# Reading a Tryptophan and Arginine Surface: An Antibody Against a Heme-Binding Protein

What should an antibody offer a tryptophan that sits on a helix beside a phenylalanine, with arginines close by? That is the problem posed by this target, a heme-binding protein from Actinomycetes, shown here as a sequence that may be only one domain of it. The binder is an antibody Fv, a heavy and a light variable domain. All structures here are modelled, and the direction of each binding change is a computational prediction that no measurement has confirmed.

Target sequence: MSAAVRYSGRWSASAYERHRDRLLAAVEAAGLHPVGQPRWLRFDPPFTPWFLRHNEVVVDVAEPTQP

Starting design: VH: QVQLVQSGAEVKKPGSSVKVSCKASGGTFSKDLVSWVRQAPGQGLEWMGWIIAILGTTNYAQKFQGRVIITADESSNTAYMELNSLKSEDTAVYYCAKALRLYDPEDGGYDPAGLDIWGQGTMVTVSS VL: DIVLTQTPLSLPVSLGDQASISCRSSQSLVDDDGDTELHWYLQKPGQSPKLLIYKVSNRYSGVPDRFSGSGSGTDFTLKISRVEAEDLGVYFCSQISNSGFSTFGAGTKLELK

Computed backbone of the complex, before any changes:
């Protein structure tokens, strides 16, 4: 099971980090736990203007185990 | 090194259409953002829309949505701007221009910036 | 649409003067990455516009260093340290948004007194 956020924009580290943090906050709010590292998916060739880009941050998630 | 050469001046009647061509030489523009900008006599610059030929993607200013069609032919290295339902207020010089592509070594991408290469302009006169 | 308001619309100068042209946007032009797509052009009489400054402060190739751009957010300025005859004409600011829509300011005519 995966959670993802889709965004348009530049391939800067700061943009990735903002959307990664947004994703991880949403996972926490949903009562889920991230499994492994987030992945950064860039779907467009390098000449695509930033405002046309399809980017995603994806992380695998699991429900919390019982204590 | 890329040069943009536009088609010649046109005189049109109200209600007709015009199609202006913009041919690149000294390089290609298929990956570039190519904009169309017009200037009425004695007035400022007005953005009409752009095309990125290899992506098949266009964008139009709201004012021209439904009247403008921007196309490109990669094989002839030529972009076109067609403006329909012409009115006297469409009398202007029409420019094509390509955006500077800025390489960002940090992300490996190219982003359009200012319009660095402009065509010579095409005068379109709309009169009864 | 993002409106760019240029002031003044006409700027009379003597050669050798410093000139300052303002461009104000109706909303912040700083994108999520801290970039600002604000550009300046000069159009001399009978010519196509020419790019002077891109992304606020970067001089385009071949533009003399007497031209400088500055600003952030909504307020931007083009300065010419010593006006020369070849600098006369109409200056335009422009922007492209994160939605790919572009607009121009109305222009500032730099002319001799």
């Amino acid at each position: 099971m995966s959670a993802a956020v889709r965004y348009s924009g530049r391939w800067s580290a700061s943009a990735y980090e903002r959307h990664r943090d947004r994703l991880l906050a949403a996972v926490e709010a949903a009562g889920l736990h991230p499994v492994g590292q987030p992945r950064w998916l860039r779907f467009d060739p390098p000449f695509t203007p930033w405002f046309l880009r399809h980017n995603e941050v994806v992380v695998d998630v699991a429900e919390p185990t019982q204590p | 090194q890329v040069q943009l050469v536009q088609s010649g001046a046109e005189v049109k009647k109200p209600g007709s259409s015009v199609k202006v061509s913009c041919k690149a030489s000294g390089g290609t523009f298929s990956k570039d953002l190519v904009s169309w900008v017009r200037q009425a006599p004695g007035q400022g610059l007005e953005w009409m829309g752009w095309i990125i030929a290899i992506l098949g993607t266009t964008n139009y200013a709201q004012k021209f949505q439904g009247r403008v069609i921007i196309t490109a032919d990669e094989s002839s290295n030529t972009a076109y701007m067609e403006l329909n339902s012409l009115k006297s207020e469409d009398t202007a010089v029409y420019y094509c221009a390509k955006a500077l592509r800025l390489y960002d070594p940090e992300d490996g991408g190219y982003d359009p910036a200012g319009l660095d290469i402009w065509g010579q302009g095409t005068m379109v006169t709309v009169s009864s | 649409d993002i409106v760019l308001t240029q002031t003044p619309l006409s700027l009379p100068v003597s050669l050798g003067d410093q000139a300052s042209i303002s461009c104000r946007s109706s909303q912040s032009l700083v994108d999520d990455d801290g970039d600002t797509e604000l550009h300046w052009y000069l159009q001399k009489p009978g010519q196509s516009p020419k790019l002077l400054i891109y992304k606020v402060s970067n001089r385009y190739s071949g533009v003399p260093d007497r031209f400088s751009g500055s600003g952030s957010g909504t307020d931007f300025t083009l300065k010419i340290s010593r006006v020369e005859a070849e600098d006369l004409g109409v200056y335009f600011c422009s922007q492209i948004s994160n939605s790919g829509f572009s607009t121009f300011g109305a222009g500032t005519k730099l002319e001799l007194k």

Residues are numbered sequentially along each chain shown. The tryptophan is target W50, followed by F51 and L52. Near it lie target R10, R18 and R53, and a loop carrying P46, F47, T48 and P49. In the starting model, the heavy chain covers the loop and shares W50 with the light chain, whose acidic CDR-L1 faces R10 and R18. Each variant below is compared with the parent, the best design so far.

## Light S99K

Light S99 sits in CDR-L3, at the edge of the site. What does a long, positively charged side chain do there?

Result: this edit is predicted to be neutral, and the parent stays. Serine has only a marginal contact with target F51, and so does lysine. Nearby, light N98 loses its H-bond to target W50, while heavy D111 gains one to the W50 backbone. Lysine probably adds little because its charge finds no acidic partner here.

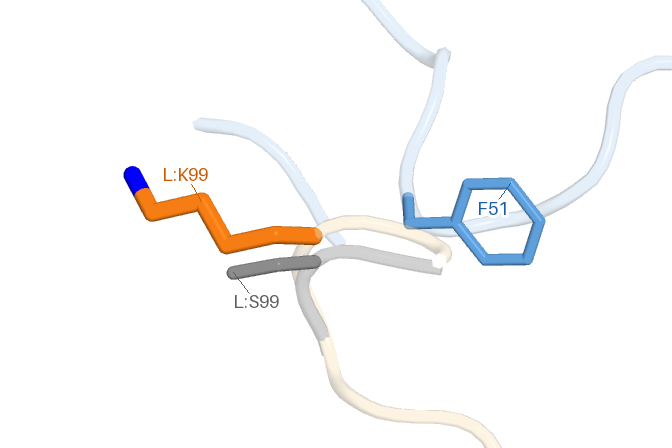
Close-up of light S99K, with the old side chain in gray, the new one in orange and target F51 in blue. Each close-up shows one of several predicted models, with close polar atoms joined by dashes; the text goes by what most predictions agree on, which may be fewer bonds.

## Heavy L55N

Heavy L55, in CDR-H2, packs against target F47 and T48. Can a polar asparagine take its place?

Result: computed binding stays about level, so the parent is kept. Asparagine holds no steady contact with the target, and the backbone H-bond from heavy Y110 to R53 also disappears. Other side chains, heavy K31 and I54, still lie on F47 in the parent, which may be why losing one greasy neighbor costs so little.

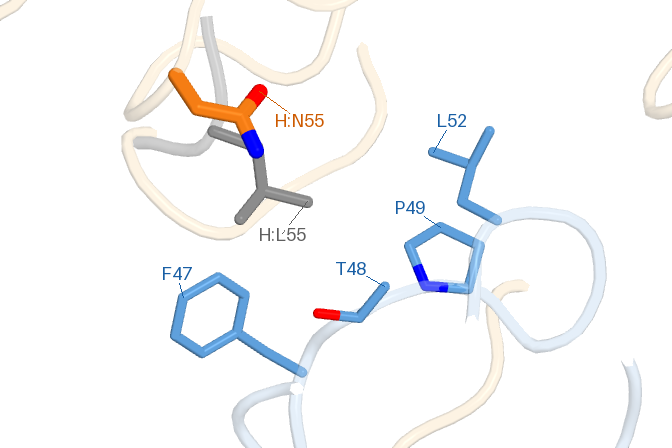
Close-up of heavy L55N with target F47, T48, P49 and L52.

## Heavy G109L + light G100R

Two glycines change together, one in CDR-H3 and one in CDR-L3. Is there room for leucine and arginine?

Result: the pair is a far poorer predicted binder, and the parent stays. Heavy G109 lies lightly against target W11, P46 and R53, and light G100 just reaches F51. The model cannot place either new side chain reliably, so the contacts do not explain the drop. Both edits add bulk where there was none, a plausible cause, but their effects cannot be separated.

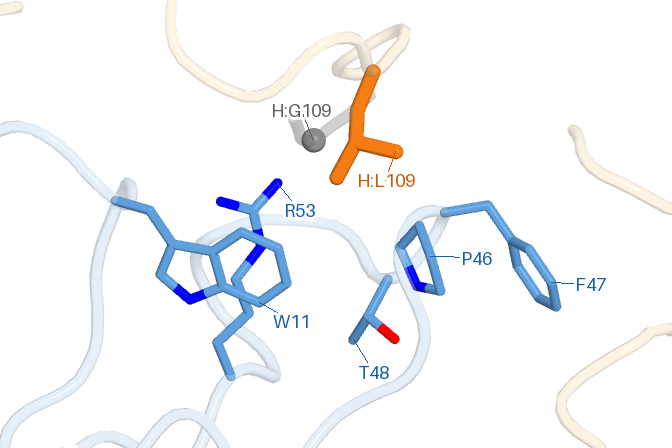
Close-up of heavy G109L with target W11, P46, F47, T48 and R53.

## Heavy D111N

Heavy D111, in CDR-H3, forms salt bridges with target R10 and R53 and packs on W50. What if it keeps its size but loses its charge?

Result: predicted affinity increases, and this variant becomes the new parent. Asparagine gives up both salt bridges, yet it H-bonds to R53 and to the W50 backbone and still packs on W50. Heavy Y110 also gains packing on F47, though it loses its backbone H-bond to R53, and heavy D107 loses its packing on W11 and its backbone H-bond to R42. A neutral, polar side chain seems to suit this spot better than a charged one.

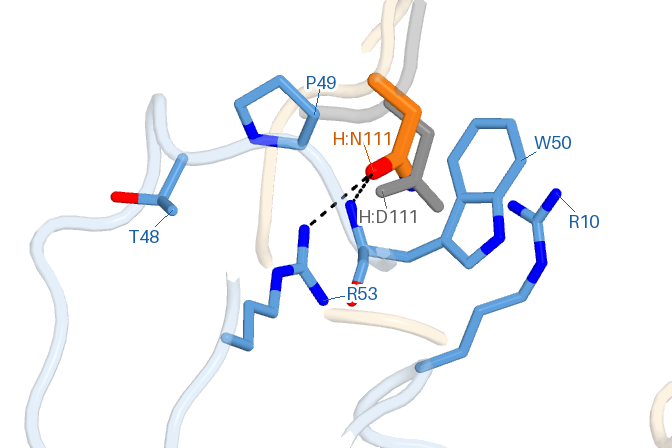
Close-up of heavy D111N with target R10, T48, P49, W50 and R53.

## Heavy L33I + heavy P112T

Heavy L33, in CDR-H1, only grazes target F51, while heavy P112, in CDR-H3, packs on P49, W50 and F51. How do isoleucine and threonine compare?

Result: computed binding goes down, and the parent is retained. I33 gains packing on P49 and F51, but T112 keeps only faint contact with P49 and W50. Heavy N111 also loses its packing on W50 and its H-bond to the W50 backbone, while Y110 regains its backbone H-bond to R53. The lost cover over W50 is a likely reason, though the two edits are not tested apart.

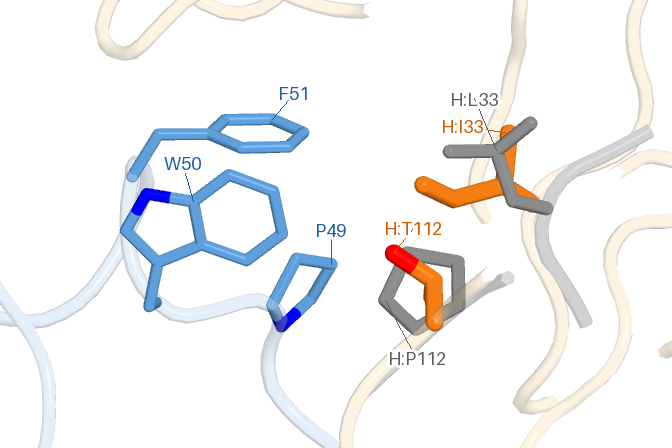
Close-up of heavy P112T and heavy L33I with target P49, W50 and F51.

## Light S99K, with heavy N111 in the parent

The same lysine edit now meets a changed neighborhood. Does the new parent alter its effect?

Result: again no meaningful change is predicted, and the parent stays. K99 is still only marginally in touch with target F51, and light N98 again loses its H-bond to W50. As before, the added charge has no evident partner.

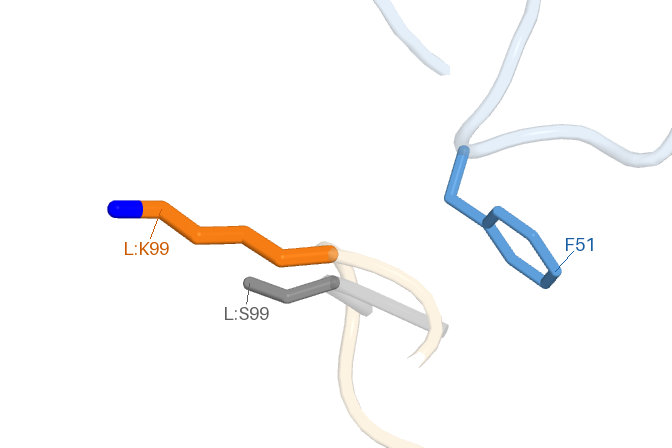
Close-up of light S99K with target F51.

## Heavy K31R

Heavy K31, in CDR-H1, packs on target F47. Does it matter which positively charged residue does this?

Result: the edit is predicted to be neutral, so the parent is unchanged. Arginine packs on F47 just as lysine does. Both are long and positively charged, which probably makes them interchangeable here.

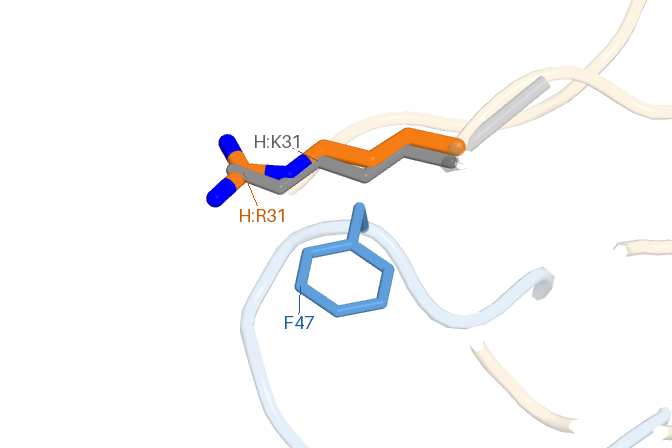
Close-up of heavy K31R with target F47.

## Light D33E

Light D33, in CDR-L1, packs on target R10 and H-bonds to S12 and S14. Would the same charge on a longer side chain reach further?

Result: predicted affinity hardly moves, and the parent holds. E33 keeps those contacts, adds packing on S12 and A15, and forms a salt bridge with R18. The extra contacts bring no computed gain; perhaps the shorter acid already meets most of the need for negative charge.

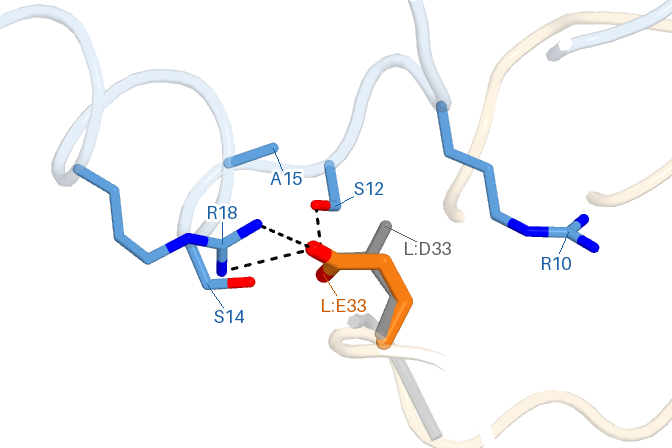
Close-up of light D33E with target R10, S12, S14, A15 and R18.

## Heavy W50F

Heavy W50, in CDR-H2, is the binder's own tryptophan, packing on target F51 and L52. Is a smaller aromatic ring enough?

Result: this variant ranks level with the parent in computed binding, and the parent stays. F50 still packs on F51 but no longer on L52. Keeping an aromatic ring against F51 may be what matters most.

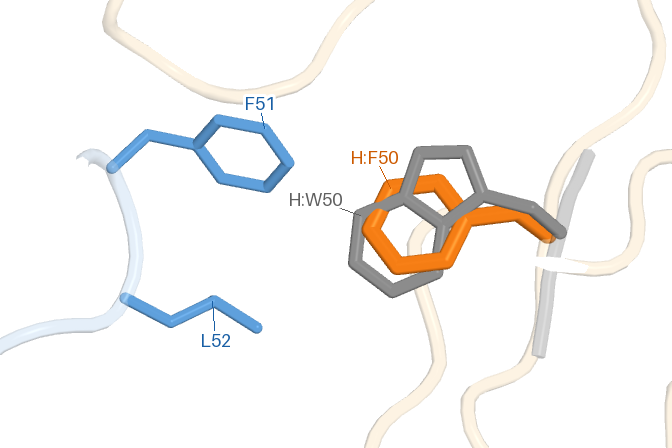
Close-up of heavy W50F with target F51 and L52.

## Light D35Y

Light D35, in CDR-L1, packs on target R10 and forms a salt bridge with it. What happens when the acid becomes an aromatic ring?

Result: the variant is a better predicted binder and becomes the new parent. Y35 loses the salt bridge but still packs on R10. Since light D31 and E37 also supply negative charge to R10, the broad tyrosine ring may be worth more here than another acid.

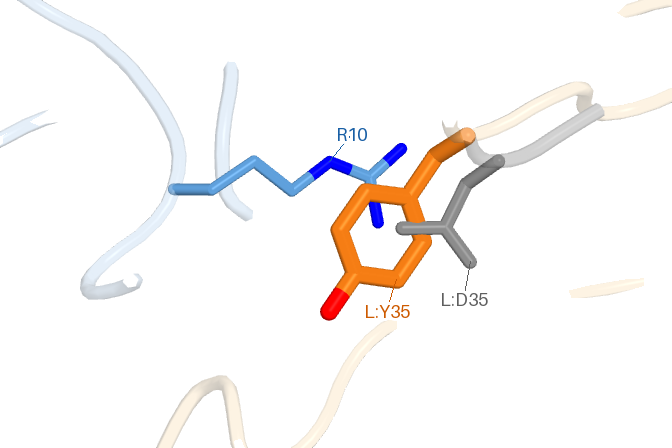
Close-up of light D35Y with target R10.

## Heavy N111H

Heavy N111 H-bonds to target R53 and the W50 backbone, and packs on W50. Can histidine do the same job?

Result: the edit is predicted to be deleterious, and the parent stays. Yet H111 keeps all of those contacts, adds an H-bond to R10 and packing on R10 and P49, and heavy D104 gains a salt bridge with R10. The contacts do not explain this result: a longer list is not a stronger predicted interface.

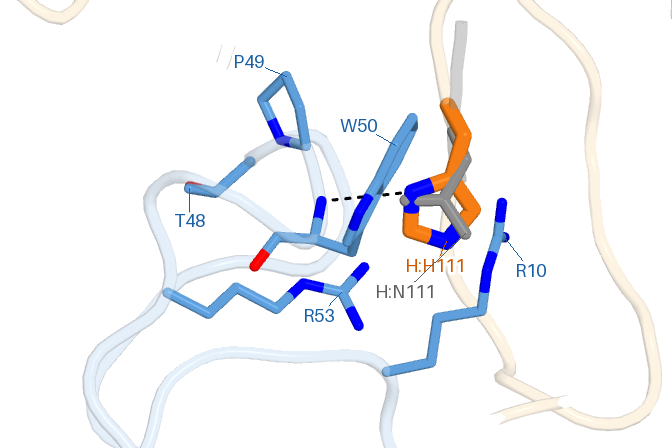
Close-up of heavy N111H with target R10, T48, P49, W50 and R53.

## Heavy K31R, with light Y35 in the parent

The lysine-to-arginine edit returns in the updated design. Is the swap still an even trade?

Result: computed binding is essentially unchanged, and the parent is kept. Both side chains pack on target F47, in line with their shared charge and similar length.

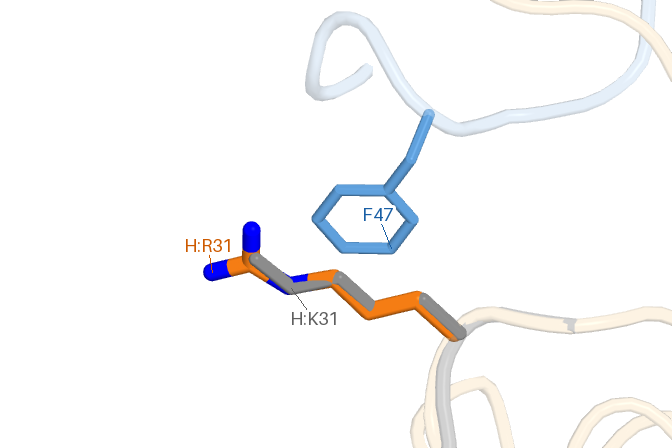
Close-up of heavy K31R with target F47.

## Light G100K

Light G100, in CDR-L3, makes only slight contact with target F51. Does a lysine there find something to hold?

Result: the prediction is neutral, and the parent remains. K100 does pack on F51 and L52, heavy D107 packs on R10, and light D33 gains a salt bridge with R10 and an H-bond to its backbone. Light K55 also no longer sits close to R10, whose charge it shares. Why these apparent gains leave the ranking flat is not clear from the contacts.

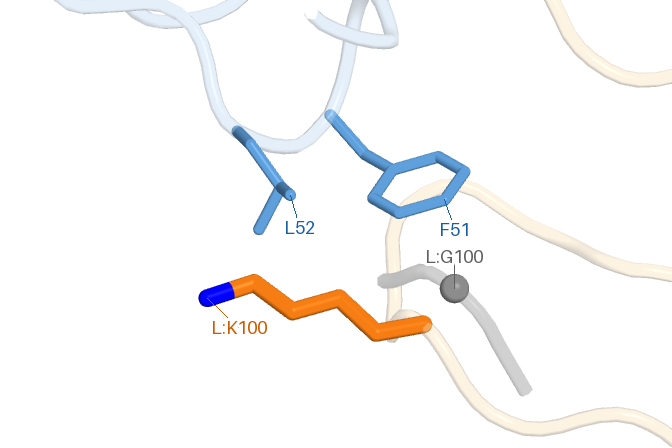
Close-up of light G100K with target F51 and L52.

## Light Y35D + light G100E

One edit restores the original aspartate at light 35; the other puts an acid at light 100. What does the added negative charge do?

Result: the pair is a poorer predicted binder, so the parent stays. D35 regains its salt bridge with target R10, and light D33 forms one too. But E100 has no steady contact, light E37 and heavy P112 lose their packing on W50, and light N98 loses its H-bond there. Lost cover over W50 may outweigh the extra charge pairing, though the share of each edit is unknown.

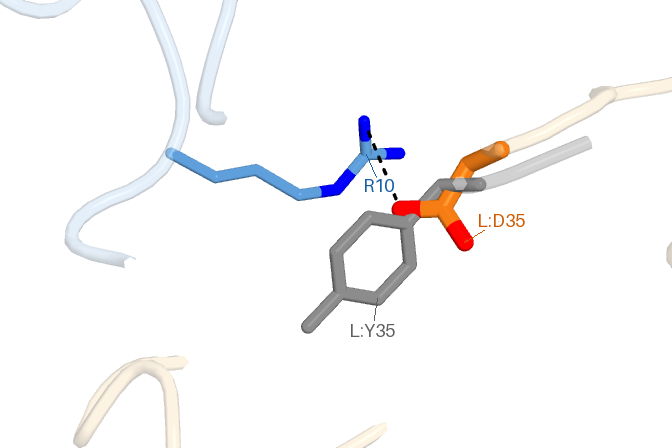
Close-up of light Y35D with target R10.

## Heavy K31Y + light D33H

Heavy K31 packs on target F47; light D33 packs on R10 and A15, H-bonds to S12 and forms a salt bridge with R18. What if they become tyrosine and histidine?

Result: predicted affinity decreases, and the parent is retained. Y31 still packs on F47. H33 keeps R10 and S12 but loses the salt bridge with R18. Removing an acid beside arginines is a reasonable suspect, but the pair is not separated.

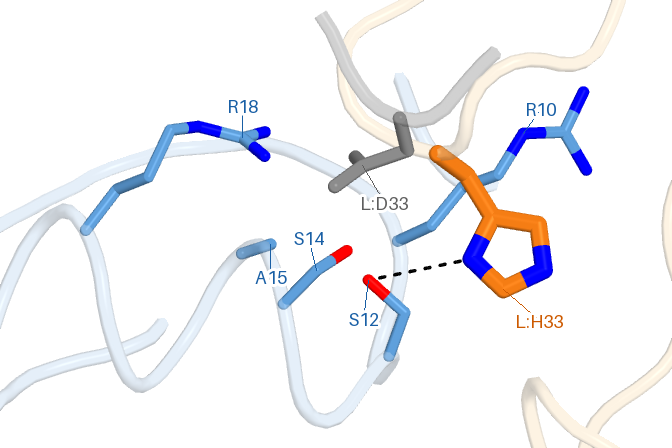
Close-up of light D33H with target R10, S12, S14, A15 and R18.

## Heavy I52T + light N98F

Heavy I52, in CDR-H2, packs on target P49, and light N98, in CDR-L3, H-bonds to W50. What follows from a smaller, polar residue at one and an aromatic ring at the other?

Result: computed binding goes up, and this variant is the new parent. T52 is left with faint contact to P49 and L52. F98 packs on W50 and G9 and makes a backbone H-bond to W50. Elsewhere, heavy L33 packs on F51, while light I96 loses its packing there. The ring over W50 is the likelier source of the gain, but the edits arrive together.

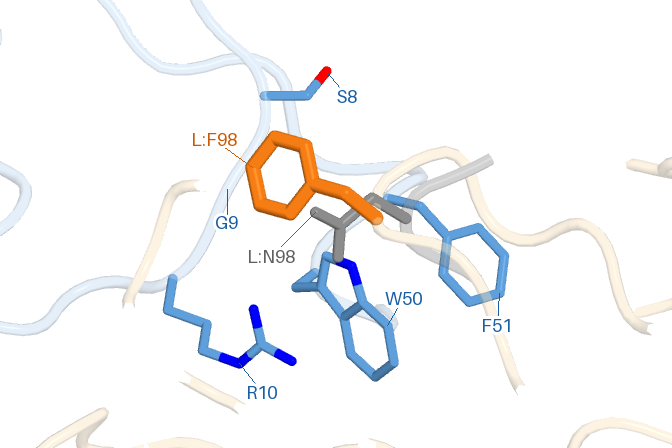
Close-up of light N98F with target S8, G9, R10, W50 and F51.

## Light F98M

Methionine is also greasy, but flexible and without a ring. Can it replace light F98?

Result: the variant is a poorer predicted binder, and the parent stays. M98 keeps the backbone H-bond to target W50 but loses the packing on W50 and G9. Light D33 also loses its salt bridge with R10. An aromatic side chain appears to suit W50 better than a flexible one.

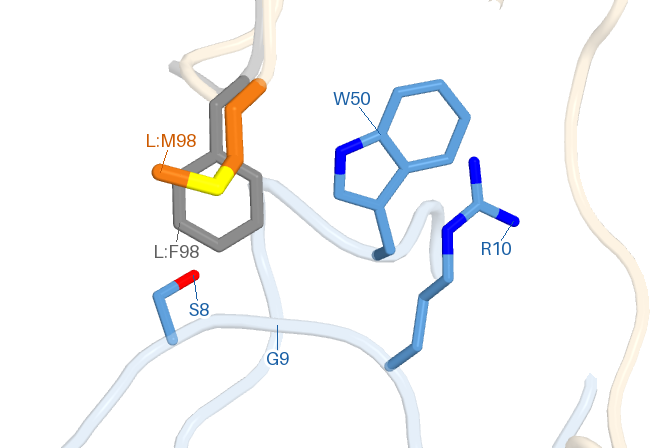
Close-up of light F98M with target S8, G9, R10 and W50.

## Heavy G109Y + light S97L

Heavy G109 lies lightly on target W11, P46 and R53; light S97 is just within reach of W50. What do tyrosine and leucine bring?

Result: computed binding falls sharply, and the parent stands. Y109 packs on P46 and F47 and H-bonds to the F47 backbone, but neighboring heavy Y110 loses its packing on both residues and its backbone pairing with P46. The new ring probably displaces Y110, while L97 adds only marginal contact. The pair leaves each edit's share open.

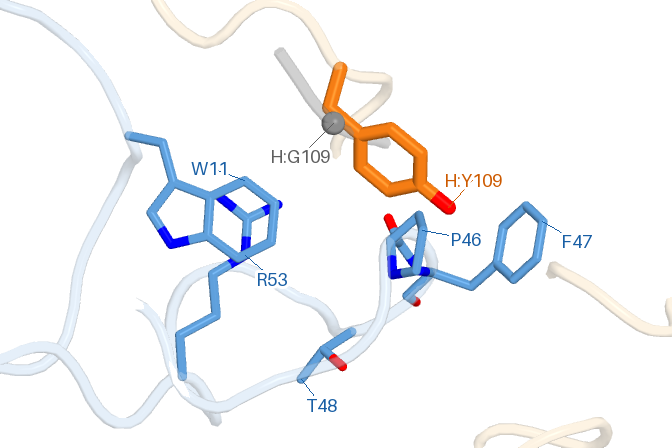
Close-up of heavy G109Y with target W11, P46, F47, T48 and R53.

## The final design

The overall best is the parent left standing, with heavy I52T and D111N and light D35Y and N98F. It is predicted to bind far better than the starting design, though its modelled interface is only moderately confident.

Final design: VH: QVQLVQSGAEVKKPGSSVKVSCKASGGTFSKDLVSWVRQAPGQGLEWMGWITAILGTTNYAQKFQGRVIITADESSNTAYMELNSLKSEDTAVYYCAKALRLYDPEDGGYNPAGLDIWGQGTMVTVSS VL: DIVLTQTPLSLPVSLGDQASISCRSSQSLVDDDGYTELHWYLQKPGQSPKLLIYKVSNRYSGVPDRFSGSGSGTDFTLKISRVEAEDLGVYFCSQISFSGFSTFGAGTKLELK

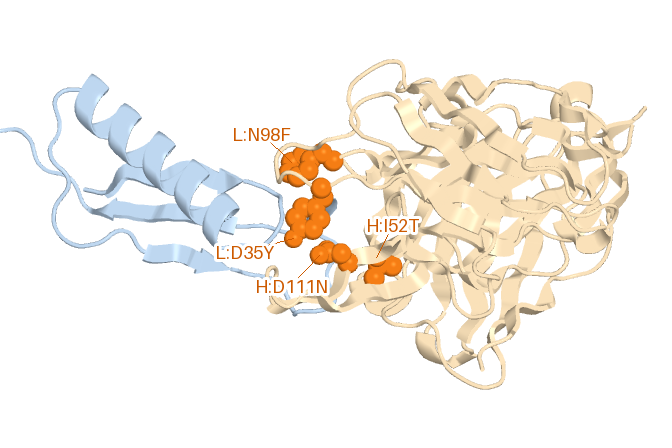
The whole final complex, with the target in pale blue, the binder in pale orange and the side chains that differ from the start as orange spheres.

## What this target wants from a binder

Around target W50, the predictions favor close, greasy or aromatic cover. Light F98 outranks methionine, and heavy P112 looks worth keeping, though its only replacement came with a second edit. At heavy 111, asparagine is favored over both aspartate and histidine.

Around R10, R18 and R53, the predictions favor acids, but not everywhere. Light D31, D33 and E37 and heavy D107 supply charge in the final model. Light 33 tolerates glutamate, while histidine appears only in a poorer pair. Light 35 favors tyrosine, even though aspartate forms a salt bridge.

On the F47 loop, heavy 31 accepts lysine or arginine, and heavy L55 can be traded for asparagine without predicted loss. Heavy 50 accepts either tryptophan or phenylalanine.

Avoid bulk at heavy G109: both replacements fall far behind, though each came with a light-chain edit. Expect little from lysine at light 99 or 100. Above all, do not simply count contacts; the predictions favor side chains that suit their place without disturbing their neighbors.